Mutational analysis of an antibody Fv designed against a Desulfonema homeodomain fold protein

The starting design is an antibody Fv that sits across helices and adjoining loops of a homeodomain fold-containing protein from Desulfonema. All structures and binding outcomes here are predictions, and none has been tested by experiment.

The target, possibly one domain of the full protein, is: MKNVRELTERELITLQSAHKNHPSARVRDRSHVIILSNKGYQLKKIADICQMTRQTVSATIDNWEQSGLRGLYDNPRPGRPRALTKEEEEFVQKMAKEEPHSVNNIITALEAERGKKVSRSTVKRVVKKKRKRNR

The starting design is: VH: QVQLVQSGAEVKKPGSSVKVSCKASGYSLKRDYMHWVRQAPGQGLEWMGWINLSNGKTQYNEKFKGRVTITADKSTSTAYMELSSLRSEDTAVYYCAREDFDLLYWGQGTTVTVSS VL: DIQMTQSPSSLSASVGDRVTITCKASQNIWIFLAWYQQKPGKAPKSLISSASLLDSGVPSRFSGSGSGTDFTLTISSLQPEDFATYFCQQGDGNSLTFGQGTKVEIK

Here is the predicted structure of the unmutated complex.
């Protein structure tokens, strides 16, 4: 059975606040793992509650035990950075308006003018995003 | 509770090195970070770096351009900071500080004077 | 790098006054902010961590508040032993940054 060492009162209060209020979803979720581990929950149960793999729960406990709060931040962030800047999104939307159904031309133009390689799905998403956001 | 006792004052010449020790007593430091912070006369606090006592990993302030080395000896509960290629502007009080979760607890300070 | 800016740089006050010191971070540091007191020739002494949690043995006249970028240390009724320099410190991420300090002087 793998559980965190007993948390101090300061640790518990801070982790409870992080779980509720930290701006990073990653930090919120990992704080929850540590709180549950302190209550004696097994890895399997924590994984089910937190919607994580058992391996991720185990790694979260290890990082906390080695690094404290900083261990909650140190894992690679899931998800992607934006593929395009705001200026590049405006360029895509302008081209889509001028030449409807020309996704391949937009990809080529981004590569030629900005040195940017993007997927078709990224371009399509940006075109759809403009219609929704301008309301 | 945990006490941090630093080595004594040092007078050094430019171009030399200084190694300051910081001994922790009271209990074993396992998960804590040990920081080094300096304060030049009349100035604020300047963070130099930390060592993670659980895994030996370090992080340094880029300002020191690789002149600082932080180490620890778990068997003696002692951390060390070595600053090389000393300059007159390195004259300061050097503090070790234990990070207990989210707060620093400070040693008494070690005065290092660099003069020709 | 996270910059910490304290206000004011110094203030004069009398015993019994309410004193307020502010600290502003250049980016969101959530509640990872601590306050320290330092008297001449002494090491800093911990007061508050996590923006608002008093360290053991710190008098209740000290309080901290804030989250995100704007933080406040308050001394509700200044005492003679409170004339000192106060520093904020952020600990978010892999480095520490200190504010420049606020000197509280007797009027």
């Amino acid at each position: 059975m793998k559980n965190v060492r007993e948390l101090t009162e300061r640790e518990l209060i801070t982790l409870q606040s992080a779980h509720k209020n930290h701006p990073s979803a990653r930090v919120r979720d990992r704080s929850h793992v540590i709180i549950l581990s302190n209550k004696g929950y097994q890895l399997k149960k924590i994984a089910d509650i937190c919607q994580m793999t058992r391996q991720t729960v185990s790694a979260t406990i290890d990082n906390w035990e080695q690094s404290g709060l900083r261990g909650l931040y140190d894992n690679p962030r899931p998800g992607r950075p934006r593929a395009l800047t705001k200026e590049e999104e405006e360029f895509v939307q302008k081209m889509a308006k001028e030449e409807p159904h020309s996704v391949n031309n937009i990809i080529t133009a981004l590569e030629a003018e900005r040195g940017k390689k993007v997927s078709r799905s990224t371009v399509k998403r940006v075109v759809k995003k403009k219609r929704k956001r301008n309301r | 509770q945990v006490q941090l006792v630093q080595s004594g004052a040092e007078v050094k010449k430019p171009g030399s090195s200084v190694k300051v020790s910081c001994k922790a007593s009271g209990y074993s430091l396992k998960r804590d970070y040990m920081h080094w912070v300096r304060q030049a006369p009349g100035q604020g606090l300047e963070w130099m770096g930390w060592i993670n006592l659980s895994n030996g990993k370090t992080q340094y302030n880029e300002k020191f351009k690789g002149r600082v080395t932080i180490t620890a000896d778990k068997s003696t509960s002692t951390a060390y900071m070595e600053l090389s290629s000393l300059r007159s502007e390195d004259t300061a009080v050097y503090y070790c500080a234990r990070e207990d979760f989210d707060l620093l607890y400070w040693g008494q300070g070690t005065t290092v004077t660099v003069s020709s | 790098d996270i910059q910490m800016t304290q206000s004011p740089s110094s203030l004069s006050a009398s015993v019994g006054d309410r004193v307020t010191i502010t600290c502003k971070a250049s980016q969101n540091i959530w509640i990872f902010l601590a306050w320290y007191q330092q008297k001449p020739g002494k090491a800093p002494k911990s007061l508050i961590s996590s923006a608002s949690l008093l360290d053991s043995g710190v008098p209740s006249r000290f309080s901290g508040s804030g989250s995100g970028t704007d933080f406040t240390l308050t001394i509700s009724s200044l005492q003679p032993e409170d004339f000192a320099t106060y520093f904020c410190q952020q600990g978010d991420g892999n480095s520490l940054t200190f504010g420049q300090g606020t000197k509280v002087e007797i009027k």

Numbering runs sequentially along each chain and follows no antibody scheme. Binder residues are labelled VH or VL, and unlabelled residues belong to the target.

In the starting model, VH Phe101 of CDR-H3 lies among target residues Arg10, Glu11, Thr14, Trp64 and Leu69. Beside it, VH Glu99 forms a salt bridge with Arg70, and VH Asp102 another with Arg10. VH Tyr33 rests against Ser67 and Arg70, VL Trp30 covers a stretch from Thr14 to Pro23, and VL Phe32 and VL Asp92 meet Tyr73. Each candidate is made from, and compared with, the best design so far, called the working design.

The predicted effect of the first mutation, VL N94F, is that binding gets much stronger. The asparagine in CDR-L3 only grazes Arg70 and Asp74, whereas phenylalanine packs against both and against Tyr73 and Pro76. Its broad ring probably covers a loop surface that the small amide leaves open. This candidate becomes the working design.

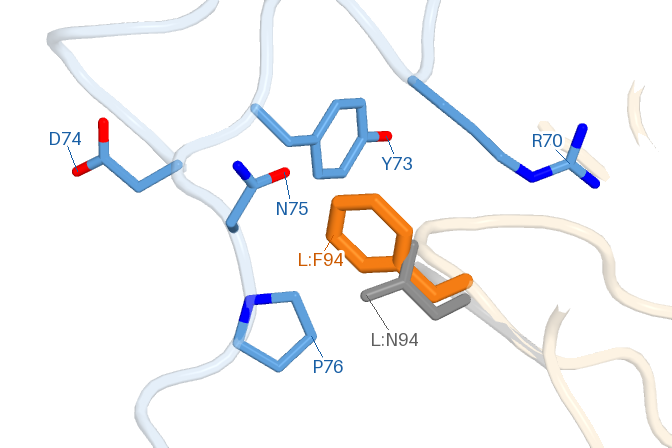
VL N94F near Arg70, Tyr73 and Pro76, with the old binder laid onto the new pose, the old side chain gray, the new one orange and target residues blue. Only one of the repeated predictions is pictured each time, with dashes for its possible hydrogen bonds; only those that persist from model to model count as bonds in the text.

For the candidate combining VH K30R, VH S54N and VL F94N, binding is predicted to deteriorate. Both VH positions keep their contacts, with Arg5 and the Gln66 backbone respectively, while VL Asn94 gives up the ring's packing. That loss is the likeliest cause, and the working design stands.

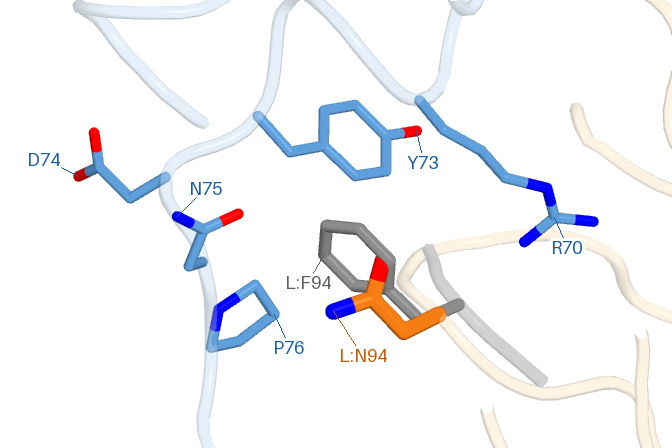
VL F94N beside target Arg70 and Tyr73 to Pro76.

Relative to the working design, VH D102F is predicted to weaken the association. The position trades its salt bridge with Arg10 for packing against Leu69, and the VL Leu54 backbone loses a hydrogen bond to Arg10. VH Asp100 takes over the salt bridge, but the ring apparently does not repay the rearrangement, and it is discarded.

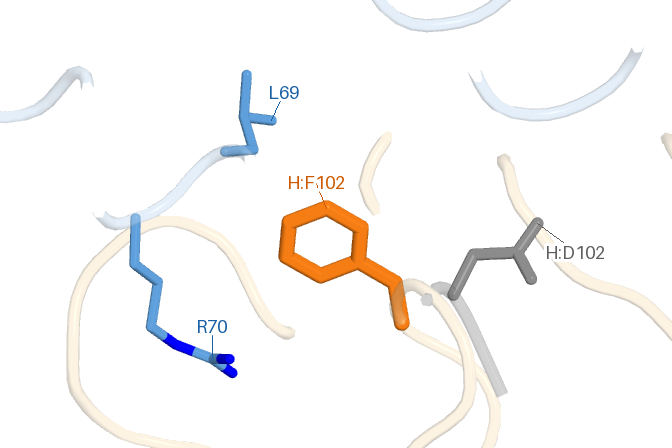
VH D102F near target Leu69 and Arg70, with the old binder laid onto the new pose.

The candidate with VH F101L and VL G93Y is expected to bind far worse than the working design. Leucine keeps Arg10 and Glu11 but no longer reaches Thr14, Trp64 or Leu69, suggesting an underfilled site. VL Tyr93 retains the backbone hydrogen bond to Arg70 and adds contact with Tyr73, yet VH Trp50 parts from Arg70. Either mutation may contribute, and neither is kept.

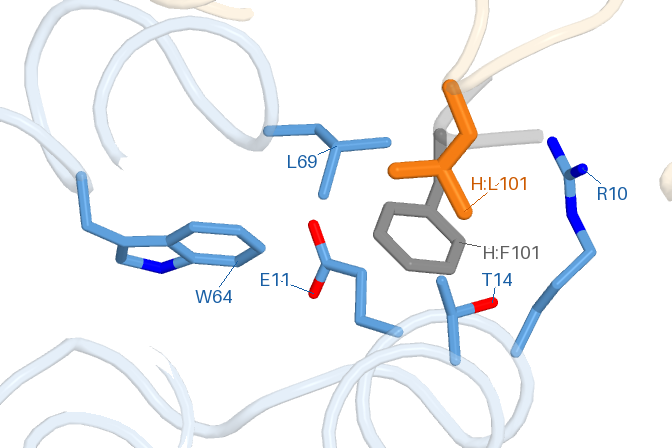
VH F101L among target Arg10, Glu11, Thr14, Trp64 and Leu69.

The predicted effect of VL G93E alone is that binding gets much weaker. The glycine bonds to Arg70 through its backbone, but the glutamate candidate cannot be placed reliably, so its contacts are unknown. This part of CDR-L3 may need glycine's flexibility or small size, and glycine stays.

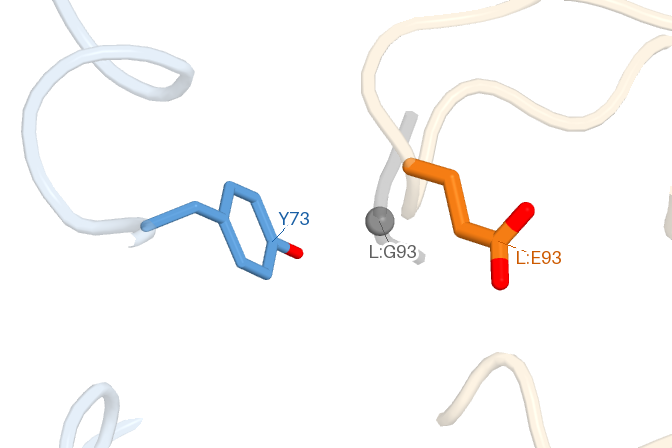
VL G93E beside target Tyr73.

With VH F101T and VL F94R, modelled binding deteriorates sharply. Threonine gains a hydrogen bond to the Glu11 backbone but loses Trp64, while arginine retains only Pro76 of the loop patch. New polar contacts to Arg10 arise elsewhere as the VH Asp102 salt bridge disappears, but they seem a poor substitute for two aromatic rings. The candidate is dropped.

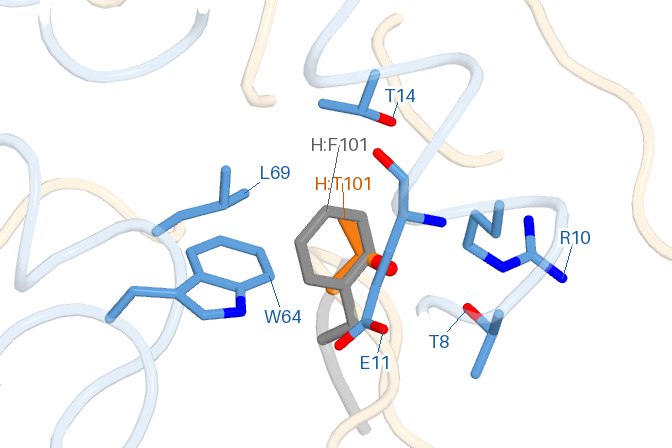
VH F101T among target Arg10, Glu11, Thr14, Trp64 and Leu69.

Together, VL W30D and VL L96W are predicted to strengthen the association. In CDR-L1, aspartate covers less surface than tryptophan but forms hydrogen bonds to Ser17 and the Ala18 backbone, which may suit this fairly polar patch better. VL Phe32 picks up the contact with Thr14. VL position 96 hardly reaches Arg70 with either side chain, so the aspartate is the more plausible contributor. Both mutations enter the working design.

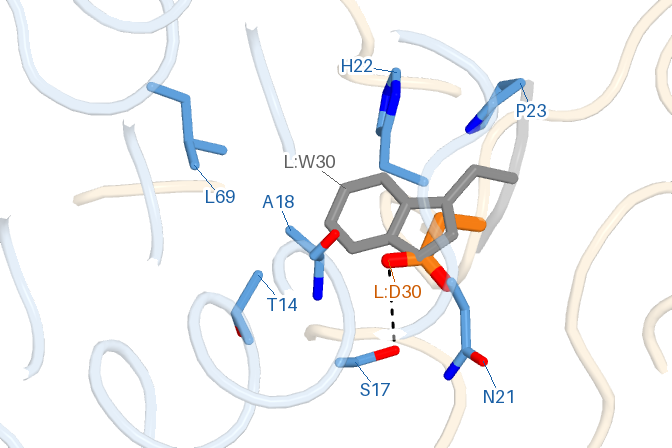
VL W30D near target Ser17, Ala18, Asn21 and His22.

The candidate carrying VH Y33R, VH N52G and VL S49Y is expected to bind far worse, and it finds no dependable pose. In the working design, VH Tyr33 bonds to Ser67 and lies against Arg70, VH Asn52 skims Gln66, and the framework residue VL Ser49 adjoins Arg10. Charge repulsion at Arg70 or crowding at Arg10 is conceivable, but no new contacts are available to check. None of the three is retained.

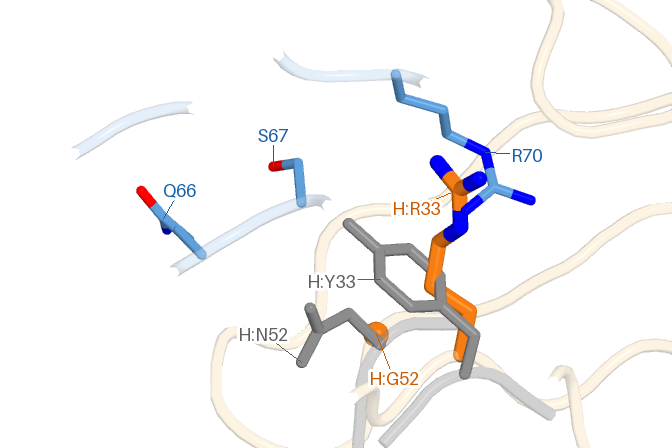
VH Y33R and VH N52G laid onto the earlier design's pose, near target Gln66, Ser67 and Arg70.

The expected effect of VH R31I with VL F94N is that binding gets much weaker. VH Arg31 in CDR-H1 forms a salt bridge with Glu11 and hydrogen bonds to the backbone of Trp64 and Glu65. An isoleucine side chain can do neither, and it merely brushes Glu65. VL Asn94 again surrenders the loop packing, so the two losses cannot be separated. The working design is unchanged.

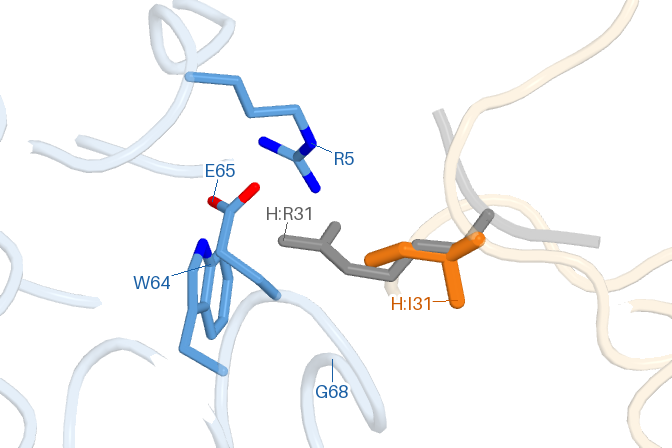
VH R31I near target Arg5, Trp64, Glu65 and Gly68, with the old binder laid onto the new pose.

For the candidate with VH Y33D and VL F94Y, computed binding deteriorates greatly. Aspartate gains a salt bridge with Arg70 but forfeits the ring's packing and its hydrogen bond to Ser67. VL Tyr94 keeps most of the loop contacts and bonds to Asn75. The loss of VH Tyr33 is thus the stronger suspect, although both mutations are set aside.

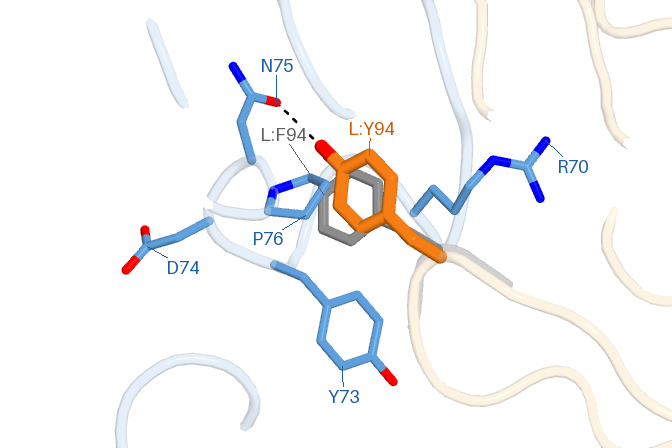
VL F94Y near target Arg70 and Tyr73 to Pro76, with the old binder laid onto the new pose.

Relative to the working design, VH K30M, VH F101Y and VL F94L are predicted to weaken the association severely. They remove the lysine's salt bridge with Glu11, add a hydroxyl to the ring beside Trp64 and Leu69, and shrink the side chain facing Tyr73. With no trustworthy pose, the cause stays unresolved, and the candidate is rejected.

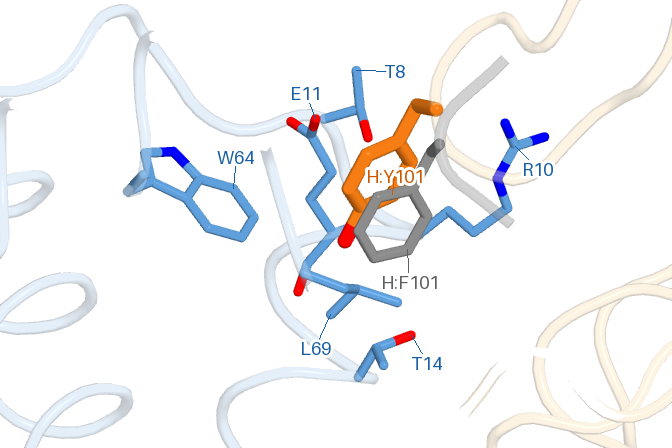
VH F101Y laid onto the earlier design's pose, near target Glu11, Thr14, Trp64 and Leu69.

The candidate with VH N52L, VH D102I and VL L53V is expected to bind better than the working design, and replaces it. VH Ile102 exchanges the Arg10 salt bridge for contact with Leu69, VL Val53 in CDR-L2 keeps Arg10 but leaves Ile13, and VH position 52 remains marginal to Gln66. VH Lys57 gains a hydrogen bond to Asn75. Phenylalanine made the same exchange at VH position 102 and fared worse, so isoleucine may fit better, or the benefit may come from its companions.

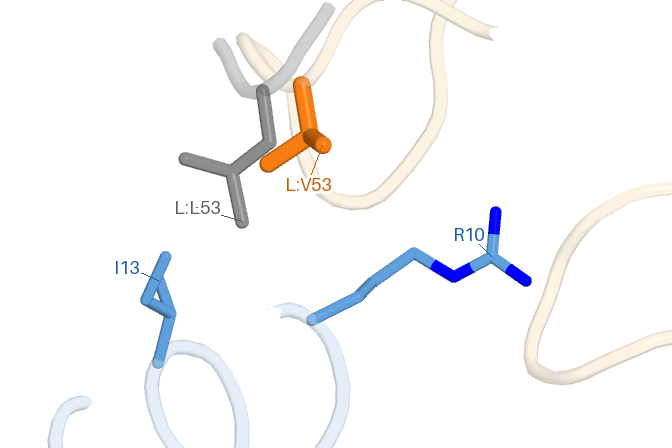
VL L53V beside target Arg10 and Ile13.

The predicted effect of VL I31T, VL G93Y and VL F94I is that binding gets weaker. Threonine loosens the contact with Ser17, tyrosine replaces a backbone hydrogen bond to Tyr73 with packing, and isoleucine scarcely reaches Pro76. The result again fits a preference for a flat ring at VL position 94, without isolating it. These mutations are not kept.

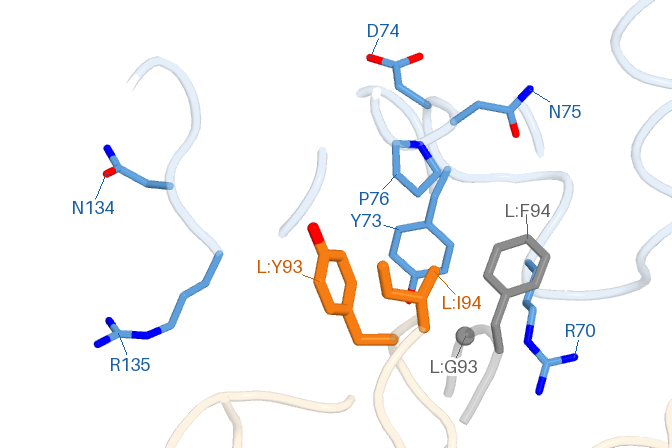
VL F94I and VL G93Y near target Arg70 and Tyr73 to Pro76.

For VH K57T, binding is expected to persist about unchanged. The shorter threonine in CDR-H2 loses the hydrogen bond to Asn75 and makes no lasting contact, which suggests that this bond contributes little. The lysine remains.

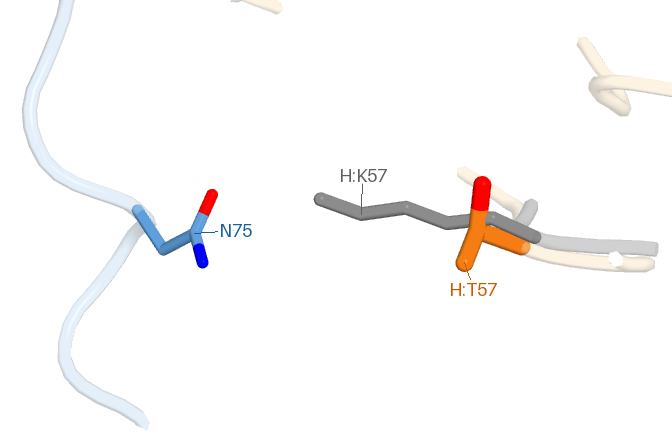
VH K57T beside target Asn75.

Together, VH F101I, VH I102T and VL N28S are predicted to weaken the association greatly. VH Ile101 holds only Arg10 and Leu69, VH Thr102 lets go of Leu69, and VL Ser28 lets go of Pro23. VH Lys30 also loses its bonds to Glu6 and Glu11. Thinner hydrophobic packing by CDR-H3 is a plausible cause, and the candidate is discarded.

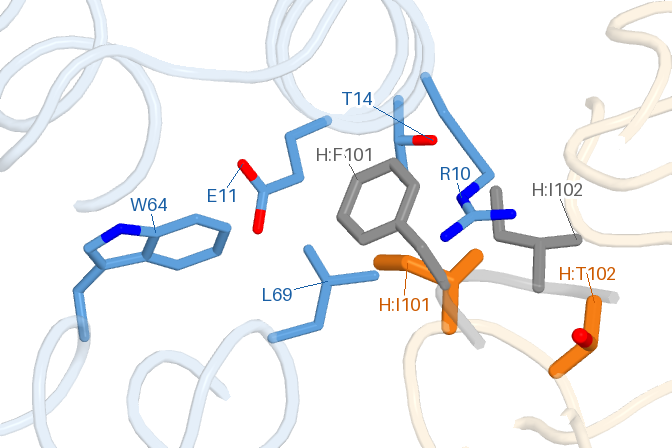
VH F101I and VH I102T near target Arg10, Glu11, Thr14, Trp64 and Leu69.

Next to the working design, the candidate with VH K30R and VL W96L is expected to bind about equally well. Arginine keeps the Glu11 salt bridge and adds one with Glu65, but loses the Glu6 backbone bond and sits near the like charge of Arg5. VL position 96 stays at the fringe of Arg70, consistent with its tryptophan mattering little. The working design is retained.

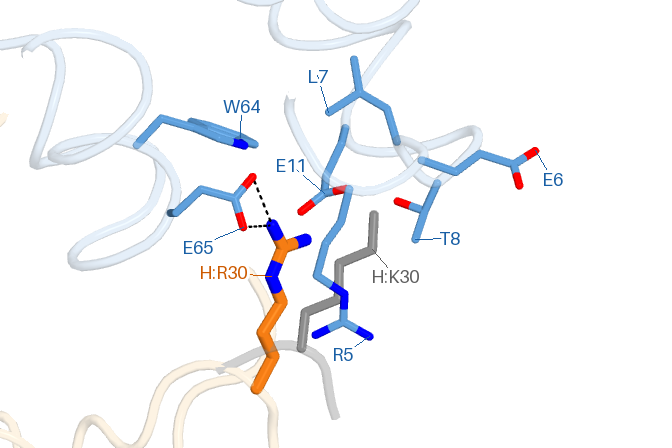
VH K30R near target Arg5, Glu6, Glu11 and Glu65.

The best design overall is therefore the twelfth candidate, which carries VH N52L and D102I with VL W30D, L53V, N94F and L96W. Its interface is modelled with confidence, and it is predicted to bind far better than the starting design.

Its sequence is: VH: QVQLVQSGAEVKKPGSSVKVSCKASGYSLKRDYMHWVRQAPGQGLEWMGWILLSNGKTQYNEKFKGRVTITADKSTSTAYMELSSLRSEDTAVYYCAREDFILLYWGQGTTVTVSS VL: DIQMTQSPSSLSASVGDRVTITCKASQNIDIFLAWYQQKPGKAPKSLISSASVLDSGVPSRFSGSGSGTDFTLTISSLQPEDFATYFCQQGDGFSWTFGQGTKVEIK

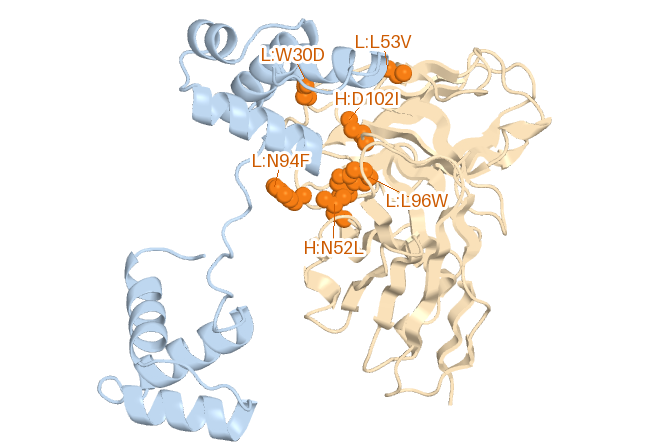
The whole final complex, with the target pale blue, the binder pale orange and side chains that differ from the start as orange spheres.

Against this target, the predictions favor aromatic packing surrounded by well-placed polar groups. The clearest preference is for phenylalanine at VL position 94, against Arg70, Tyr73 and Pro76. VH Phe101, reaching Thr14, Trp64 and Leu69, and VH Tyr33, against Ser67 and Arg70, also appear central, although they are only ever replaced alongside other mutations. Around these rings, the favored designs present positive side chains to Glu11 at VH positions 30 and 31, pair VH Glu99 with Arg70, and offer Ser17 a small hydrogen-bonding aspartate at VL position 30. At VH position 102, isoleucine is accommodated beside Leu69, whereas phenylalanine is disfavored. The predictions argue against replacing VL Gly93, removing the CDR-H1 charges, or exchanging the three rings for aliphatic, small polar or charged side chains, even where a new hydrogen bond or salt bridge results.